# A nanobody against a DUF4377 protein

## The starting interface

The starting design was a 122-residue nanobody set against the strands and adjoining loops of a DUF4377 domain-containing protein from Flaviramulus basaltis.

Target: MPKNWNRKKLIIFLLIIGILLNCTKNNEISDVNIRLSNISDLNFENIIVNPGSSERVNYGNIDSGMFSDYKNFEKAYGYGFVELTANGEKYSIVPIDYVGESPLRDGDYTYQLDLVKRDGGYSELTINLIQE

Starting nanobody: QVQLVESGGGLVQAGASLRLSCAASGSGLNSNAGRFGWYRQAPGKQRELVAAINAFDDSTNYADSVKGRFTISRDRAKNMVYLQMNSLKPEDTAVYYCNFAEFRGGKYEDSWGQGTQVTVSS

This is the structural model for those sequences.
Amino acid sequence: MPKNWNRKKLIIFLLIIGILLNCTKNNEISDVNIRLSNISDLNFENIIVNPGSSERVNYGNIDSGMFSDYKNFEKAYGYGFVELTANGEKYSIVPIDYVGESPLRDGDYTYQLDLVKRDGGYSELTINLIQE
Amino acid sequence: QVQLVESGGGLVQAGASLRLSCAASGSGLNSNAGRFGWYRQAPGKQRELVAAINAFDDSTNYADSVKGRFTISRDRAKNMVYLQMNSLKPEDTAVYYCNFAEFRGGKYEDSWGQGTQVTVSS
């Protein structure tokens, strides 16, 4: 093979591959990973979350004081729809919308979930964002 | 903004039943999101949640003191929320407020009615 011809072809080929790989990476909207943390005194069962993406996601069961695994989302917000059962009762957070809010930047996050007792003994599900 | 108007309060004897109604109106109601609640406040006490119903799926929660005696329900077509109060006790005497809570910006934001008086005599 001619030395100069092969080196120029290889450099052009590597540049084209680099451009294609960079273009496919740049087509991703978001790389947001969310896990759940149960900081309540109760075990959570049948946890369903929609962090502002197109679909609801099942996180399963999370015992008191434990974390879920991370799940990947193309788009997510600092809080979301959450539905779960604790001690035989159903709890939920149902956001009205995200108008005027920005999605999370790429990164790892925790939705910290708690059941906070209010006056009269009513428990309310709360959500707090932790950026890891 | 959601507007809430309560009705159905009054004076009743212990052991009686009473049904409160809350008429809801406004732009936020069409989302099928948020939470309706009945709160009560006795003289000299803090306002407390009595019952709540999720606007999305009609799931309910109750204060321990009223569980088994009170029932929250709604008519989605009429934008009405009800509190059926059975086996009333003098301790249930309070002003009862209808509430609608929207979850936005990571927290609940509340709208309140003006309240309806319930008095239970011994």

All structures and binding effects here are computed predictions, not measurements, and may be mistaken. Numbering is sequential along each chain rather than by an antibody scheme.

The nanobody's CDR3 lay along target Y79, I93 and I96, while CDR2 reached target F81, S92 and V94. CDR2 and the framework together surrounded target Y122. Each candidate carried two replacements in the nanobody and was compared with the parent sequence, the best design up to that point.

## CDR1 and the aromatic residues of CDR3

The first candidate was S31L/F103L. S31 in CDR1 had no consistent contact, whereas F103 in CDR3 rested against target Y79, I93, P95 and I127 and made a backbone hydrogen bond with target I96. Computed binding went down sharply, and the complex could not be placed reliably. Leucine may fill that hydrophobic patch less well than a ring, though S31L could have contributed.

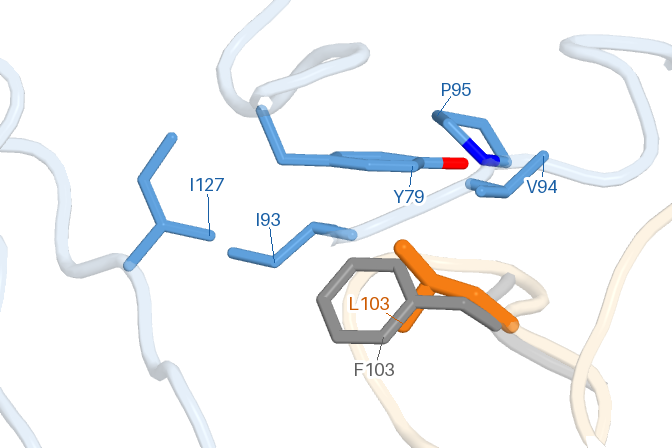
F103L beside target Y79, I93, P95 and I127, with the old side chain gray, the new one orange and target residues blue. These views use one predicted model apiece and draw its polar contacts as dashes; the text counts only contacts that most of the models share.

A33I/Y108R changed a CDR1 alanine that grazed target V94, P95 and I96, and a CDR3 tyrosine lying against target E124. It was predicted to bind far worse. No dependable pose emerged, despite arginine's potential to pair with glutamate. Crowding at 33 or loss of the ring at 108 could have been responsible.

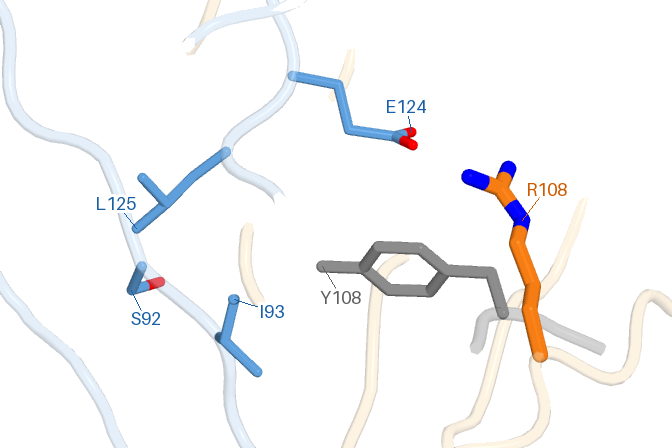
Y108R, laid onto the parent's pose, near target I93, E124 and L125.

## The CDR3 turn and CDR2

In R104Y/G106L, the outgoing arginine had touched target I96 and formed a salt bridge with target D97, while the glycine had brushed target Y79 and I127. This candidate underperformed in silico. Y104 contacted target I96 and E101 and hydrogen-bonded to the target's V99 backbone, and L106 settled against target Y79 and I127. These gains apparently did not offset losing the salt bridge, the glycine's flexibility or F103's contact with target P95.

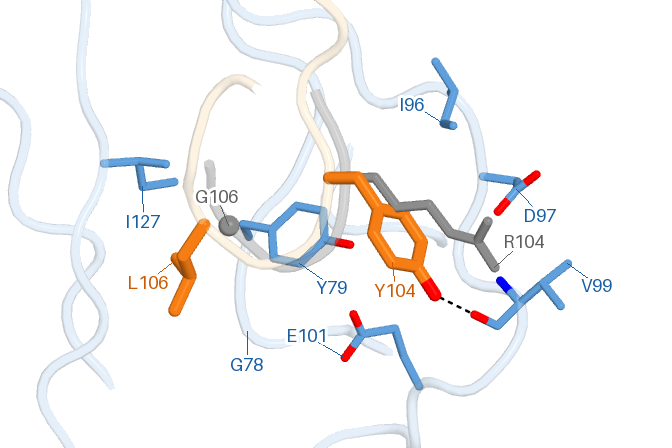
R104Y/G106L among target Y79, I96, D97, V99, E101 and I127.

N61Y/F103L replaced a CDR2 asparagine resting on target Y122 and, again, the ring beside target Y79 and I93. The modelled interface deteriorated severely, leaving no trustworthy pose. Two large losses now shared F103L, which cast suspicion on it without isolating it.

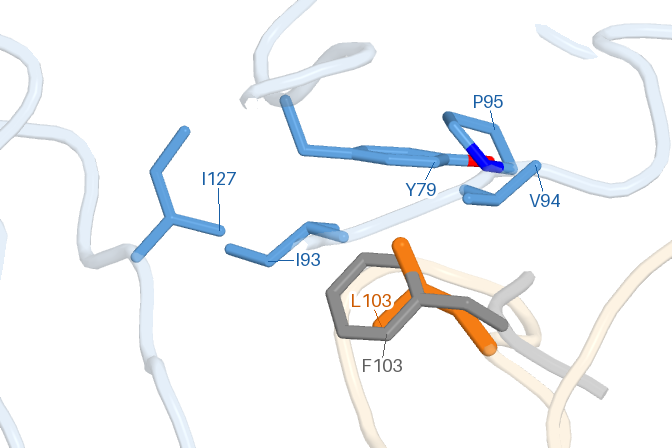
F103L near target Y79, I93, V94, P95 and I127.

G105M/G106R put side chains on both CDR3 glycines. G105 had made a backbone hydrogen bond to target Y79, which G106 only skimmed. Computed binding went down. M105 kept the bond and reached target E101, while R106 met target G78 and Y79. The turn may need backbone angles that glycine adopts most easily.

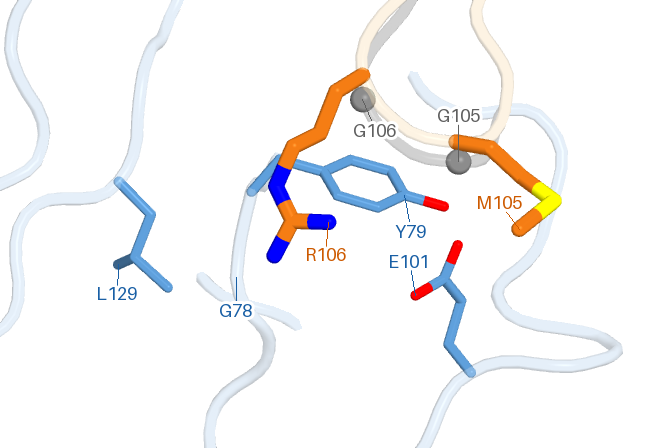
G105M/G106R beside target G78, Y79 and E101.

S59K/G105A altered a CDR2 serine just within reach of target K90, and the glycine bonded to target Y79. The candidate was predicted to bind worse. A105 retained its bond, and K59 lay against target K90 and hydrogen-bonded to its backbone. Even a methyl group might strain the turn, or the neighboring lysines might repel.

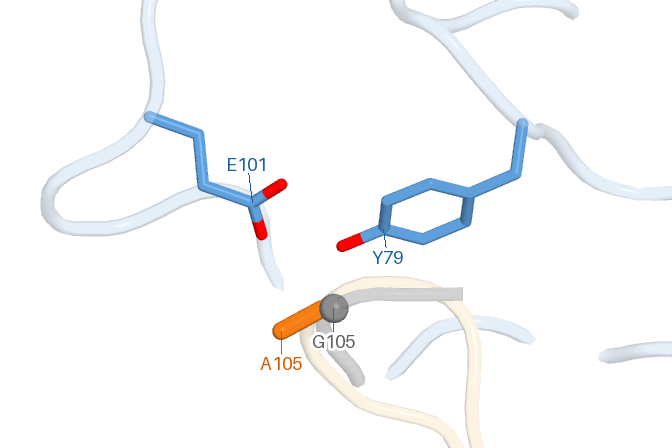
G105A near target Y79 and E101.

## CDR2 and the target's strands

R35A/N61R replaced the CDR1 arginine salt-bridged to target E124 and the asparagine against target Y122. Computed binding stayed about level. A35 made no lasting contact, while R61 touched target Y91 and Y122 and hydrogen-bonded to the target's K90 backbone. Either the salt bridge mattered little or the new contacts compensated.

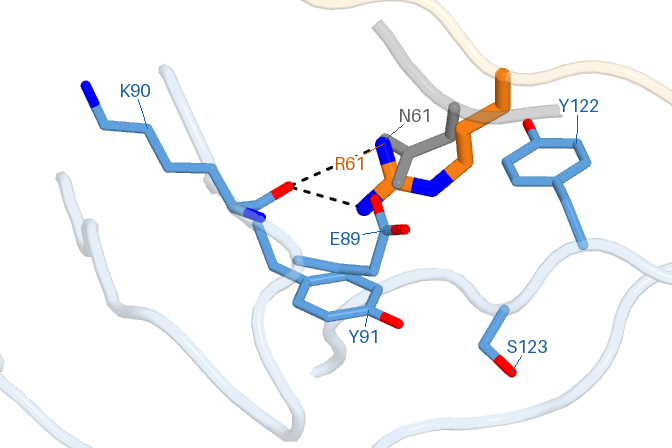
N61R among target K90, Y91 and Y122.

Next came A55S/Y108F, involving a CDR2 alanine without regular contacts and the tyrosine on target E124. It performed much like the parent sequence in silico. S55 remained unengaged, F108 touched target I93 as well as E124, and N54 lost its hydrogen bond to target S92. The hydroxyl at 108 therefore seemed dispensable.

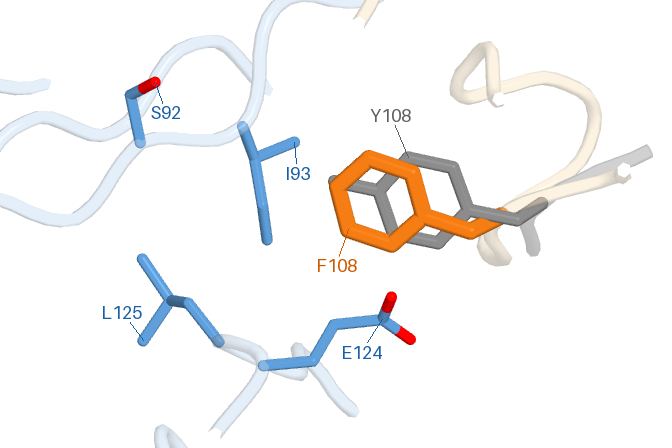
Y108F beside target I93 and E124.

N61D/G106S changed the asparagine on target Y122 and the glycine near target Y79 and I127. The modelled interface deteriorated. D61 still touched target Y122, S106 contacted target Y79, and F103 slipped off target P95. Those contacts explained little, but a less flexible turn again fitted the result.

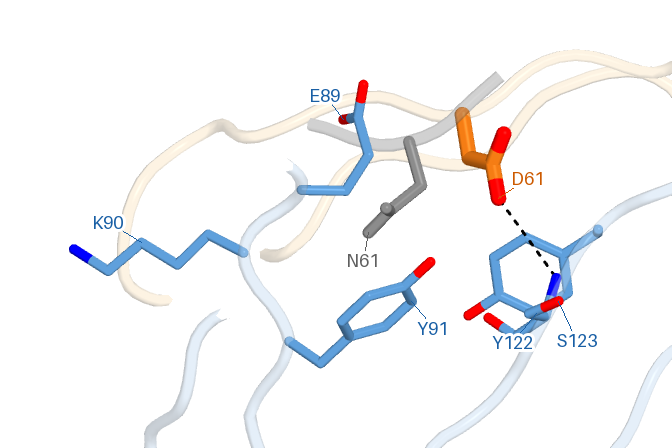
N61D near target E89, K90, Y91 and Y122.

N54D/D58G lay wholly in CDR2, where N54 had hydrogen-bonded to target S92 and D58 had no steady partner. Predicted binding was essentially unchanged. D54 only grazed target S92, G58 stayed unengaged, and D57 lost its salt bridge to target K90. These polar links appeared to contribute little.

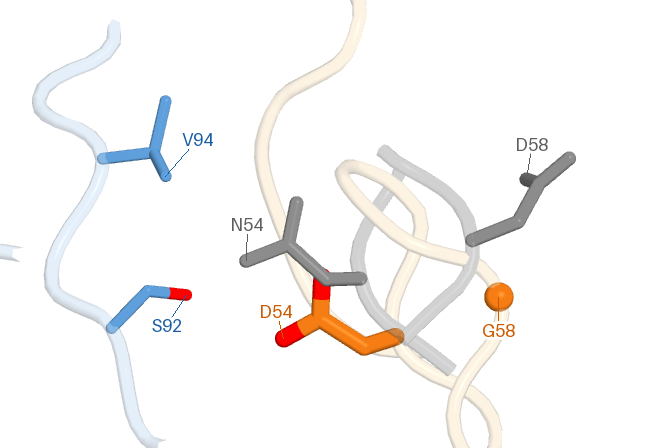
N54D/D58G with target S92 and V94.

## CDR1 and position 108

A33V/Y108R revisited the alanine near target V94 and the tyrosine against target E124. It underperformed badly in silico, with no reliable placement. Using valine instead of isoleucine had brought no rescue, but both candidates combined a branched residue at 33 with arginine at 108, so the causes remained entangled.

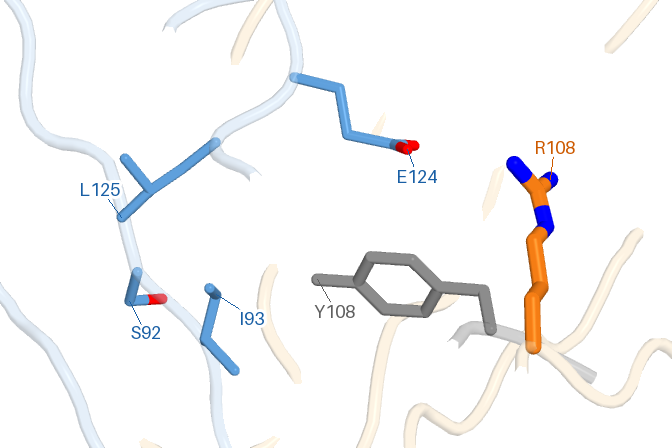
Y108R, superposed on the parent's pose, beside target S92, I93, E124 and L125.

R35M/Y108W replaced two residues that had contacted target E124, one by salt bridge and one through its ring. The modelled interface improved, and this became the parent sequence. M35 lay against target Y122, while W108 kept the contact with target E124 and hydrogen-bonded to the target's L125 backbone. Elsewhere, A33 met target V94 and framework Y39 bonded to target R118, although F103 left target P95 and I127 and D57 lost its salt bridge. Tryptophan's broad ring and NH donor, together with methionine's nonpolar contact, plausibly suited these strands, but neither replacement was tested alone.

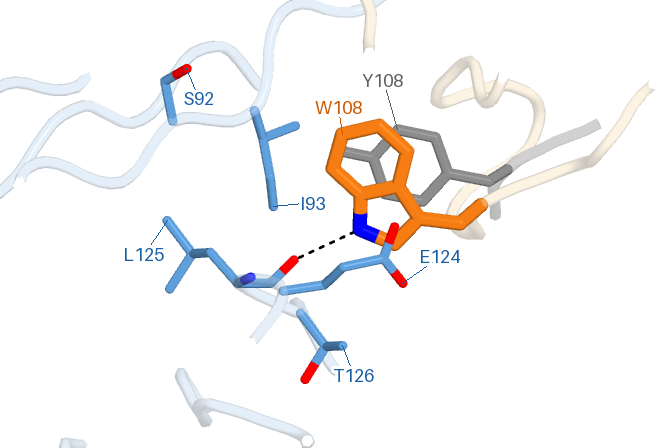
Y108W beside target I93, E124 and L125.

## CDR3 along target Y79 and I96

R104P/G106F changed the arginine that had engaged target I96 and D97 and the glycine bordering target Y79. Against the new parent sequence, computed binding fell steeply, and the pose became uncertain. Proline's rigidity, phenylalanine's bulk or both probably distorted the turn.

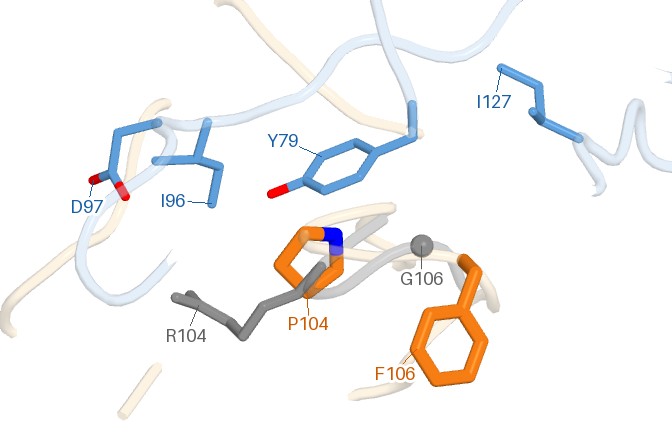
R104P/G106F near target Y79, I96, D97 and I127.

D57N/F103Y replaced a CDR2 aspartate close to the like-charged target E83, and the ring contacting target Y79 and I93. It was predicted to bind better and was carried forward as the parent sequence. N57 only lightly touched target E83, K90 and S92. Y103 preserved the ring contacts and the backbone bond with target I96. Relief of charge repulsion was a plausible reason, though the added hydroxyl may also have helped.

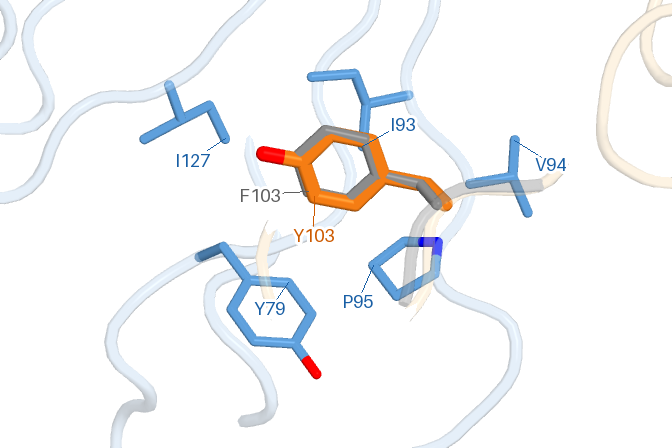
F103Y beside target Y79, I93 and V94.

N54G/G105L removed the asparagine bonded to target S92 and the glycine bonded to target Y79. This candidate underperformed by a wide margin in silico. G54 lost contact, while L105 kept its bond and reached target E101. Y103 lost its backbone bond with target I96, and framework L49 left target G121. Since the bond to target S92 had been lost before without evident cost, a displaced CDR3 seemed the likelier cause.

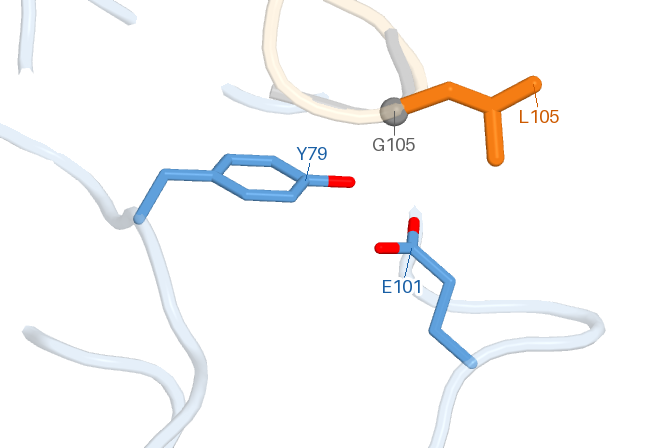
G105L near target Y79 and E101.

## The whole interface

The best design carried R35M/D57N/F103Y/Y108W. It had a confidently modelled interface and was predicted to bind far better than the start.

Final nanobody: QVQLVESGGGLVQAGASLRLSCAASGSGLNSNAGMFGWYRQAPGKQRELVAAINAFNDSTNYADSVKGRFTISRDRAKNMVYLQMNSLKPEDTAVYYCNFAEYRGGKWEDSWGQGTQVTVSS

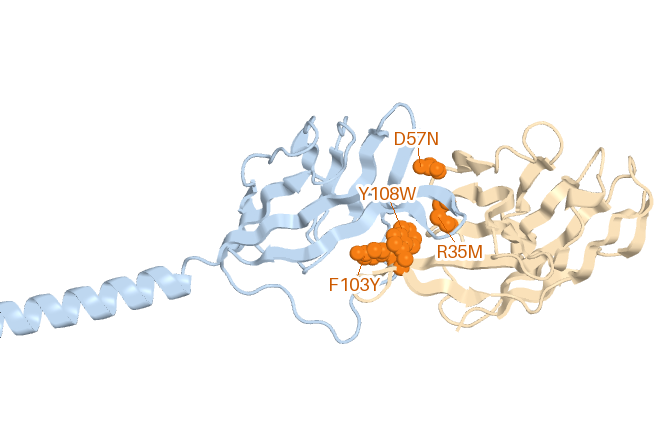
The final complex, with the target pale blue, the nanobody pale orange and side chains that differ from the start as orange spheres.

The predictions favored an aromatic nanobody residue at 103 against target Y79 and I93, with its backbone bonded to target I96. They favored another ring at 108, best as tryptophan reaching the target's L125 backbone, alongside methionine at 35 and neutral asparagine at 57. Nanobody L49, A52 and N61 also covered target Y122, F56 covered target F81 and V94, and Y39 and D110 engaged target R118.

The predictions also favored keeping nanobody A33, R104, G105 and G106, since every candidate that altered one fared worse. They argued against leucine at 103, arginine at 108 and possibly a negative charge beside target E83. Because replacements always came in pairs, each of these preferences remained an inference.